Interviewer: The target is a DUF2188 domain-containing protein from Pseudomonadaceae.

Its sequence is: MAELTVRVRCASGGLYVATIPGTKHRATSTQDSRAAARAVARKLYEGAESITATLFSHDGTDVELWHCQVEVE

The starting nanobody is: EVQLVESGGGLVKPGGSLRLSCAASGFTFSDTLNFWFRQAPGKEREFVSAIDSPDEIYYADSVKGRFTISRDNAKNSLYLQMNSLRAEDTAVYYCVTFYNTVYFERWYWGQGTLVTVSS

Predicted complex (target, then binder):
């Protein structure tokens, strides 16, 4: 079980960009912030069986912080 | 100095085509996420298209099938081919780049190029 924090920003018009602080990983989604967060977590943990993403904070900025729990076989 | 310069905007009749170009200087497009955004008069800026890699290309629903984004890393240039243009495509089009490293994230914006679709 791995855990990480993911930053997600919505680029106007419904594109979500997710990054993992301290890395060069990024991912995008046209669906929602959760989908973008899960996508970037999967780039870091390529063998993930499941990824649970929970919104943690969006206080004071247009950047959301998501907590991801990653299960790898 | 980082700079994004758009070109290729102009006046075109409905059903026509335009090709927008964006030349980057002061950095290279390799390893960046590149966008086209647009803003119509009196409206909020909206996403048009994005490219991260040849397999990660995105379009807004309103432009799918009509617009094609491409990137030429050797020429450090981003392109938007716009076909079957409509009046609602009238906007200022912006070249935008997102770049992230282990240390920071940066957004770079061009000045915009105007596209007018009118009879």
């Amino acid at each position: 079980m791995a855990e990480l924090t993911v930053r997600v920003r919505c680029a106007s018009g419904g594109l979500y960009v997710a990054t993992i602080p301290g890395t060069k990983h990024r991912a995008t989604s046209t669906q929602d912030s959760r989908a973008a967060a899960r996508a970037v977590a999967r780039k870091l943990y390529e063998g993930a069986e499941s990824i649970t993403a929970t919104l943690f904070s969006h206080d004071g900025t247009d950047v959301e912080l998501w907590h991801c729990q990653v299960e790898v076989e | 100095e980082v700079q994004l310069v758009e070109s290729g905007g102009g006046l075109v009749k409905p059903g026509g085509s335009l090709r927008l170009s964006c030349a980057a200087s002061g950095f290279t497009f390799s390893d960046t996420l590149n966008f086209w955004f647009r803003q119509a008069p009196g409206k909020e800026r909206e996403f048009v298209s994005a490219i991260d890699s040849p397999d990660e290309i995105y379009y807004a629903d309103s432009v799918k099938g009509r617009f094609t984004i491409s990137r030429d890393n050797a020429k450090n240039s981003l392109y938007l081919q716009m076909n079957s243009l409509r009046a609602e495509d009238t906007a200022v089009y912006y070249c935008v780049t997102f770049y992230n490293t282990v240390y920071f994230e940066r957004w770079y914006w061009g000045q915009g190029t105007l596209v007018t679709v009118s009879s």

Designer: Every structure and outcome here comes from prediction, not measurement.

Interviewer: Trial 1 makes the binder edits Y58H in CDR2 and F98L in CDR3. What happens?

Designer: The result is a better predicted binder and becomes the reference, the design that further edits build on and are compared with. His58 keeps a hydrogen bond to target Thr28 but gives up the tyrosine's packing against target Leu15 and Thr30. Leu98 only grazes target Val17, Thr19 and Arg26, where phenylalanine rests. These thinner contacts don't explain the gain, and neither edit can take sole credit.

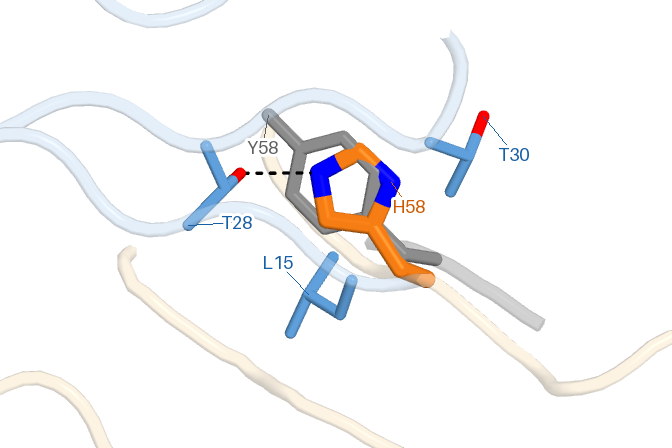
Y58H is shown with the old side chain gray, the new one orange, and target Leu15, Thr28 and Thr30 blue. These views use one predicted model apiece and draw its polar contacts as dashes; the text counts only contacts that most of the models share.

Interviewer: What about W107Y, in CDR3?

Designer: Predicted binding is about the same, so the reference stays. Tryptophan lies against target Arg9 and Val17, while the smaller tyrosine reaches only Arg9. The Val17 contact appears dispensable here.

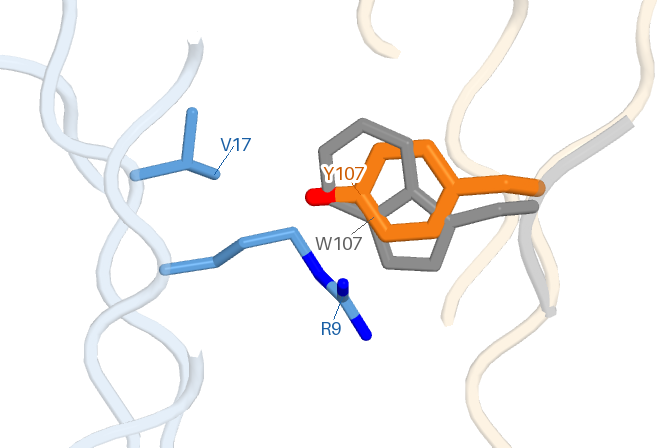
W107Y is shown beside target Arg9 and Val17.

Interviewer: Trial 3 puts D52L into CDR2. How does it fare?

Designer: It is expected to be a far weaker binder. Asp52 forms a salt bridge with target Arg26, whereas uncharged leucine merely brushes target Lys43. Binder Thr32 also loses its backbone hydrogen bond to Arg26, which suggests that the aspartate helps hold this arginine in place for other partners.

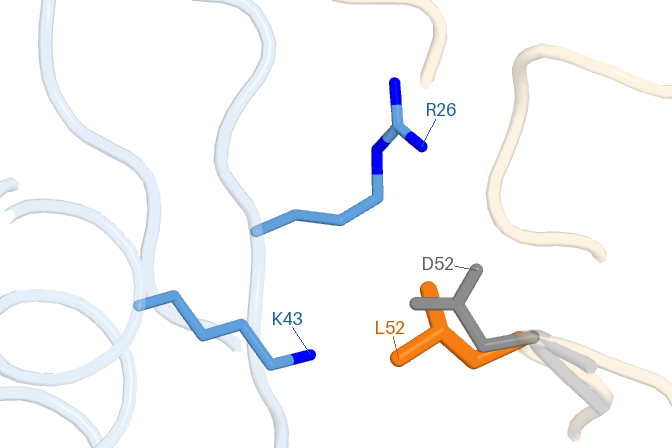
D52L is shown with target Arg26 and Lys43.

Interviewer: And E56W in CDR2, together with W107L?

Designer: That pair gives a poorer predicted binder. Position 56 trades a salt bridge with target Lys43 for packing against target Thr28. Leu107 loses target Val17 and hardly reaches Arg9. Either the lost charge pair or the looser packing could be responsible.

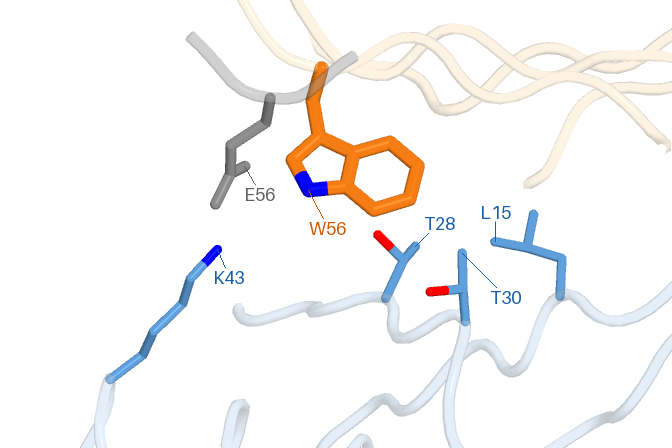
E56W appears among target Leu15, Thr28, Thr30 and Lys43.

Interviewer: Trial 5 combines F29I in CDR1 with R106E in CDR3. What follows?

Designer: Expected binding is essentially unchanged, and neither edit is kept. Neither position has a steady contact with the target before or after, which may be why even a charge reversal is tolerated.

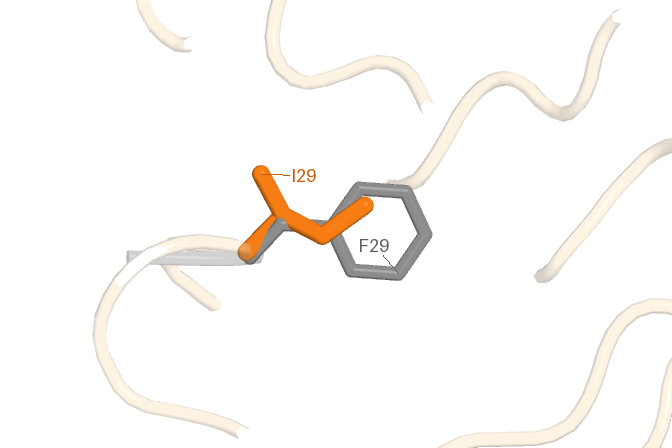
F29I is shown with no target residue close enough to draw.

Interviewer: What do H58Y and the CDR3 edit N100W do?

Designer: They make a much poorer predicted binder. In the reference, Asn100 hydrogen-bonds to target Arg26 and to the backbone of target Lys24 and His25, while His58 bonds to target Thr28. The variant cannot be placed reliably, so its contacts are unknown. Since the starting design accommodates Tyr58, I suspect the bulky tryptophan, which cannot reproduce the small amide's bonding.

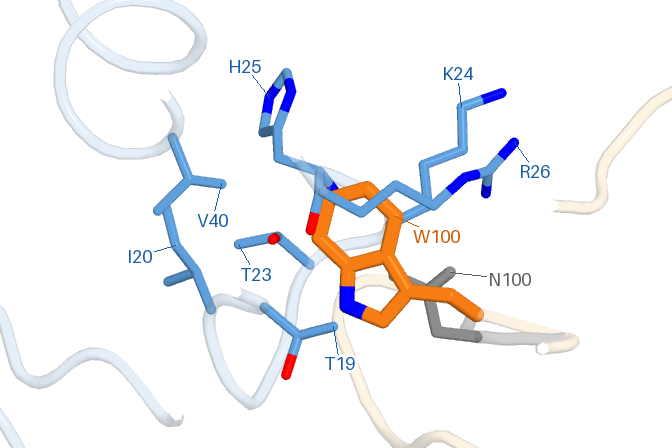
N100W, laid onto the reference's pose, is shown with target residues including Lys24, His25 and Arg26.

Interviewer: Trial 7 pairs V102I in CDR3 with W107Y. How does that compare?

Designer: It is a comparable predicted binder, and the reference stands. Isoleucine sits against the target's Gly22 and Thr23 loop just as valine does, as befits a similar branched side chain. Tyr107 again keeps target Arg9 and loses Val17.

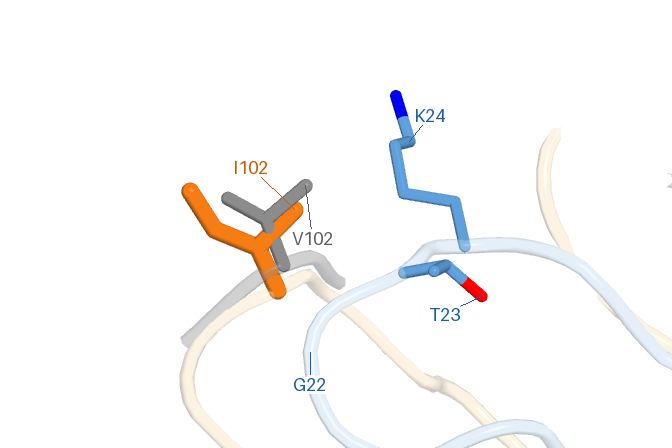
V102I is shown against target Gly22, Thr23 and Lys24.

Interviewer: What about T32E alone, in CDR1?

Designer: A far weaker binder is expected. Thr32 hydrogen-bonds to target Arg26 through its backbone, but Glu32 scarcely meets that residue, and binder Asn100 loses its bond to target His25. An acid near an arginine does not guarantee a salt bridge, and this longer side chain may instead disturb the local fit.

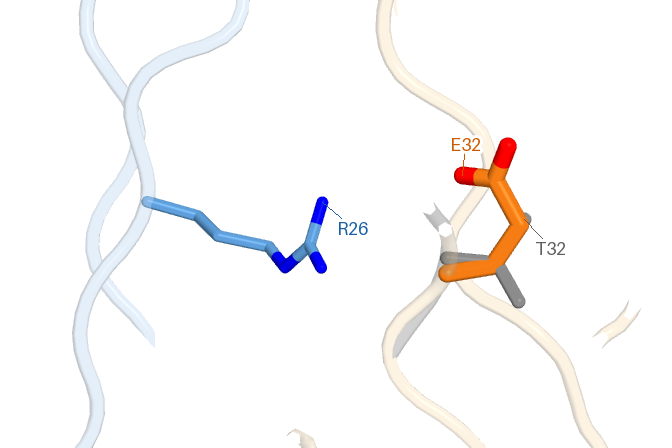
T32E is shown beside target Arg26.

Interviewer: Trial 9 makes D52E and N100L. What is the outcome?

Designer: This is a much poorer predicted binder. Glu52 pairs with target Lys43 in place of Arg26. Leu100 rests against target Thr19, Lys24 and Arg26 but makes none of asparagine's hydrogen bonds. Binder Glu105 also shifts its salt bridge from target Arg7 to Arg9. Depriving Arg26 of polar partners is a plausible cause, though the edits can't be separated.

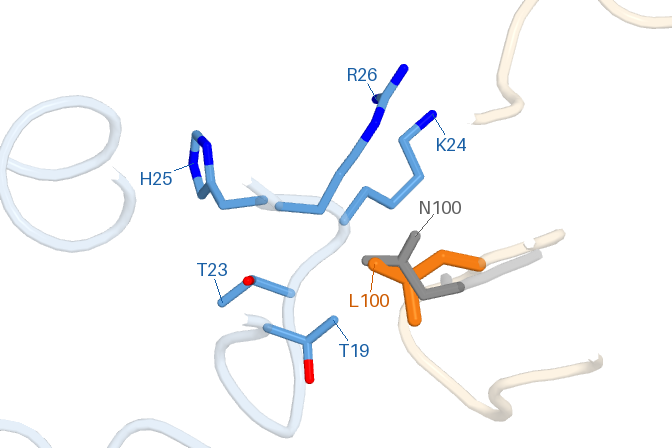
N100L appears with target Thr19, Thr23, Lys24, His25 and Arg26.

Interviewer: And W107F?

Designer: It is expected to be a weaker binder. Phenylalanine keeps target Arg9 and loses Val17, just as the tolerated tyrosine does, so those contacts don't explain the difference between the two rings.

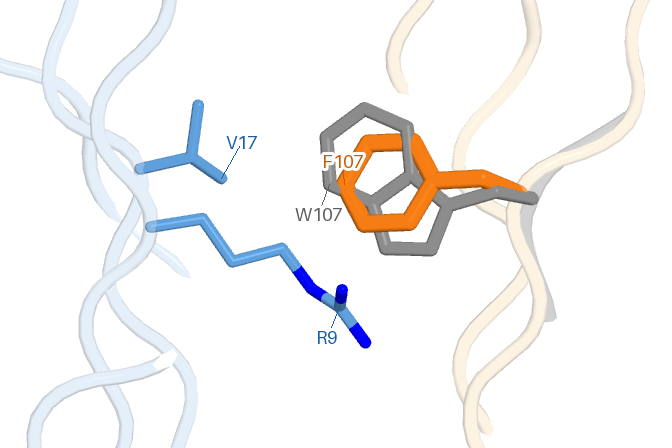
W107F is shown with target Arg9 and Val17.

Interviewer: Trial 11 brings L98V and N100P. How does it turn out?

Designer: The variant is a far poorer predicted binder, with no dependable placement on the target. Leu98 has only glancing contacts to lose, whereas Asn100 bonds to target Lys24, His25 and Arg26. Proline lacks that side-chain amide and constrains the backbone, making it the likelier cause, although valine may contribute.

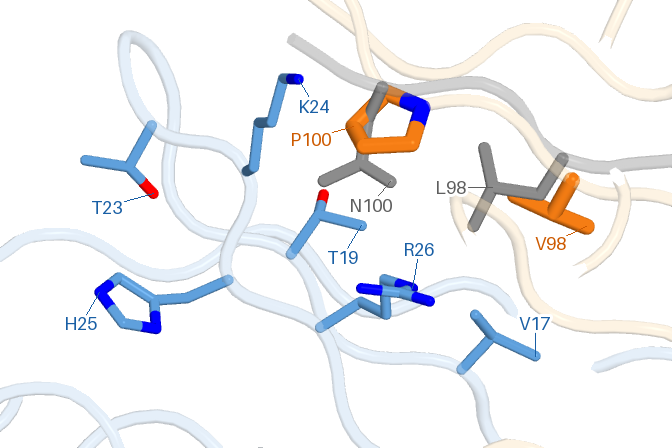
N100P and L98V are shown with target Val17, Thr19 and Thr23 through Arg26.

Interviewer: What comes of T32S with V102Y?

Designer: Together they give a weaker binder in the predictions. Ser32 preserves the backbone bond to target Arg26, while Tyr102 contacts target Thr23 and Lys24 instead of Gly22 and Thr23. The large ring may suit that loop less well, or threonine's methyl group may matter.

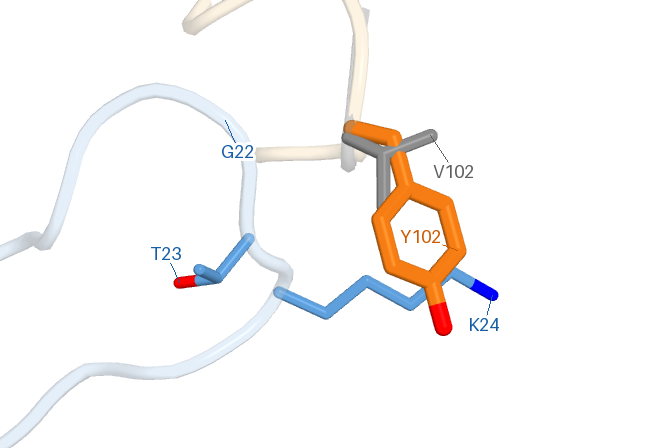
V102Y is shown beside target Gly22, Thr23 and Lys24.

Interviewer: Trial 13 changes two CDR1 neighbours, D31S and T32R. What happens?

Designer: The design is a poorer predicted binder. The backbone bond to target Arg26 moves from position 32 to position 31, which previously only skims it. Removing an acid and adding a base beside an arginine may be electrostatically unfavorable.

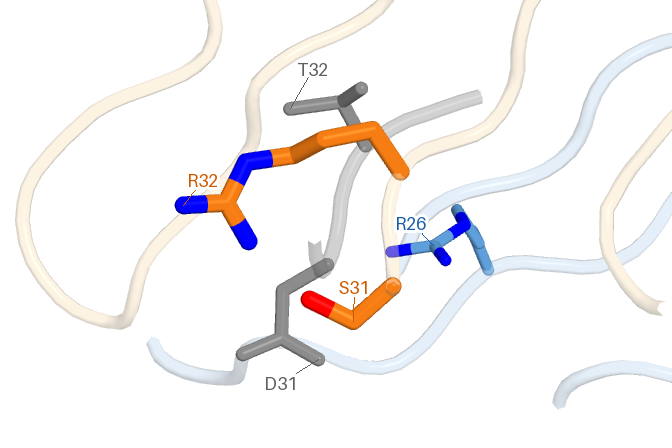
D31S and T32R are shown with target Arg26.

Interviewer: And F35M, also in CDR1?

Designer: It is expected to be a stronger binder and becomes the reference, carrying Met35 along with His58 and Leu98. Phenylalanine contacts target Leu15 and Val17, while methionine contacts only Leu15, and binder His58 gains packing against target Thr30. That gain also appears in unimproved variants, so it is hardly the explanation. A flexible hydrophobic chain may simply fit this strand more comfortably than a rigid ring.

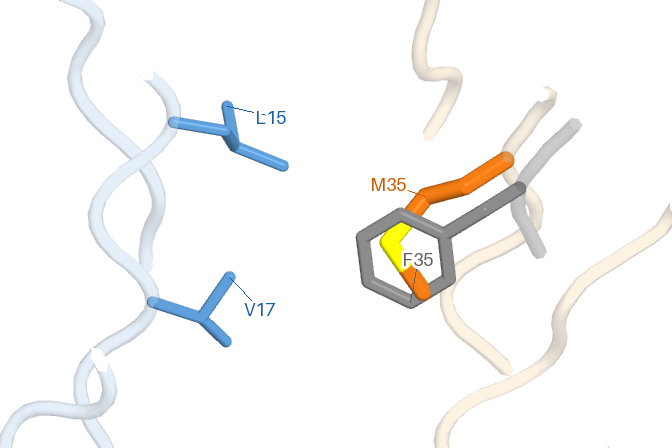
F35M is shown against target Leu15 and Val17.

Interviewer: Trial 15 applies W107I to that design. How does it do?

Designer: Predicted binding stays about level, so Trp107 remains. Isoleucine keeps target Arg9 and loses Val17, while binder Leu98 gains contact with target Thr19 and binder Glu105 adds a salt bridge to Arg9. An aromatic ring seems unnecessary in this background.

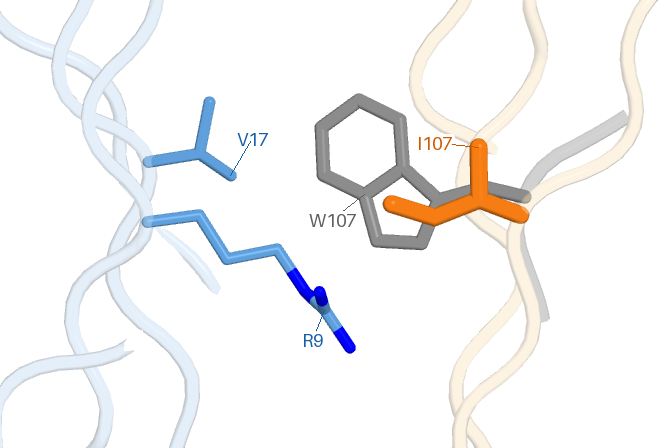
W107I appears beside target Arg9 and Val17.

Interviewer: What about W107P?

Designer: That is expected to be a much weaker binder. Proline also keeps target Arg9 and loses Val17, but binder Asn100 now loses its bond to the backbone of target His25. I infer that proline's backbone constraint disturbs CDR3 beyond its own position.

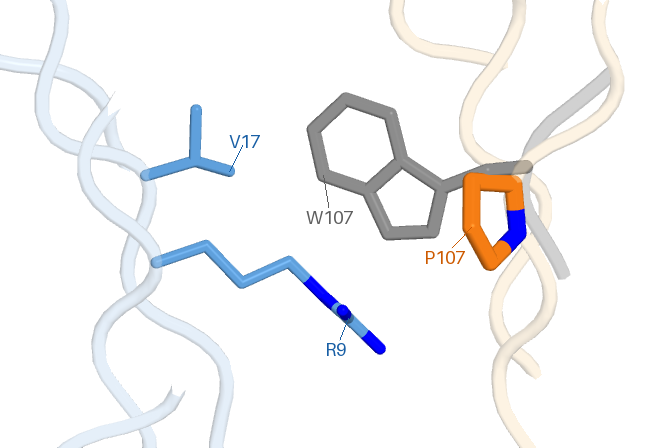
W107P is shown near target Arg9 and Val17.

Interviewer: Trial 17 combines D52E with E105T in CDR3. What results?

Designer: A far poorer predicted binder results. This time Glu52 retains the packing and salt bridge with target Arg26. Thr105, however, has no steady contact, whereas Glu105 pairs with target Arg7 and both hydrogen-bonds to and lies against target Thr19. That points toward position 105, but both variants containing D52E fare badly, so it can't be cleared.

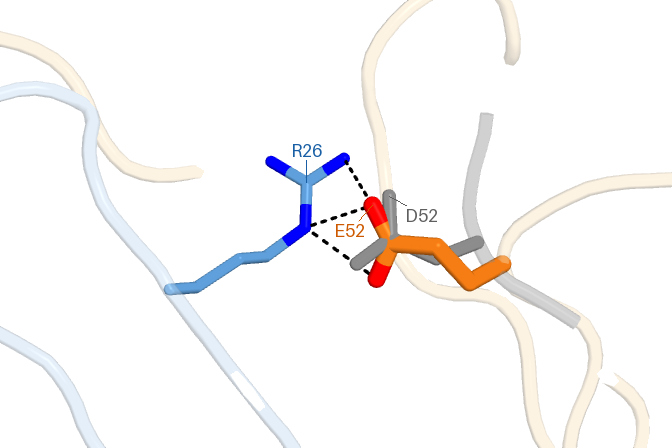
D52E is shown with target Arg26.

Interviewer: And F29I together with H58Y?

Designer: This is a better predicted binder, and both edits enter the reference. His58 bonds to target Thr28 and touches Thr30, while Tyr58 bonds to Thr28's backbone and lies against both. Binder Phe47 gains contact with Thr30, and binder Leu33 loses Thr28. Position 29 still has no steady contact, so the larger ring's coverage is a plausible reason, though neither edit is isolated.

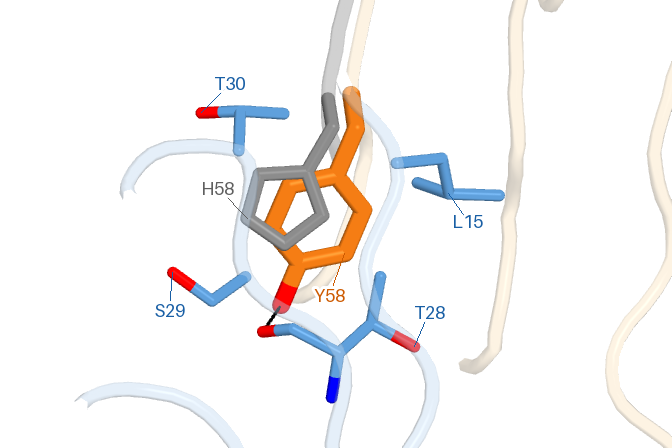
H58Y is shown with target Leu15, Thr28, Ser29 and Thr30.

Interviewer: Which design is best overall?

Designer: That one, a far better predicted binder than the start, with a confidently modelled interface. It carries F29I, F35M and F98L, with position 58 back to tyrosine.

Its sequence is: EVQLVESGGGLVKPGGSLRLSCAASGFTISDTLNMWFRQAPGKEREFVSAIDSPDEIYYADSVKGRFTISRDNAKNSLYLQMNSLRAEDTAVYYCVTLYNTVYFERWYWGQGTLVTVSS

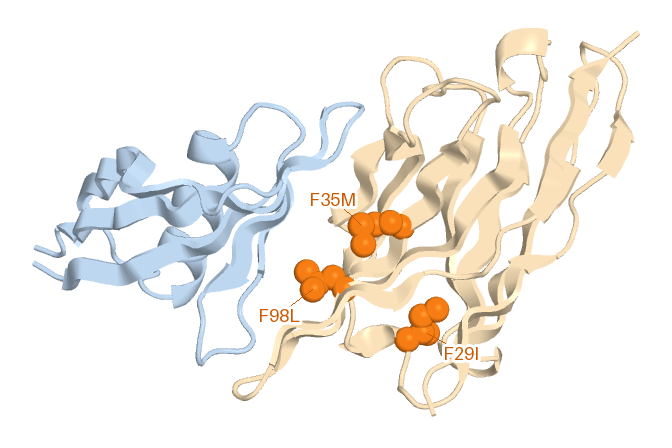
The final complex is shown with the target pale blue, the binder pale orange, and the F29I, F35M and F98L side chains as orange spheres.

Interviewer: So what does this target want from a binder?

Designer: The predictions favor compact polar partners around target Arg26: the binder's Asp52 for charge, Asn100 for hydrogen bonds that also reach the neighbouring loop, and a CDR1 backbone bond, made by Asp31 in the final design. They also favor keeping binder Glu105 and Glu56 opposite target Arg7 and Lys43, though that evidence comes from paired edits.

For packing, they favor flexible Met35 against target Leu15, and the best design has Tyr58 over target Thr28 and Thr30, with leucine at 98. Binder position 102 accepts valine or isoleucine, and 107 accepts tryptophan, tyrosine or isoleucine. The binder's Leu33, Phe37 and Phe47 add hydrophobic contacts but are untested.

The predictions disfavor leucine at binder position 52, glutamate at 32, phenylalanine or proline at 107, and every combination tried that replaces Asn100 or Thr32.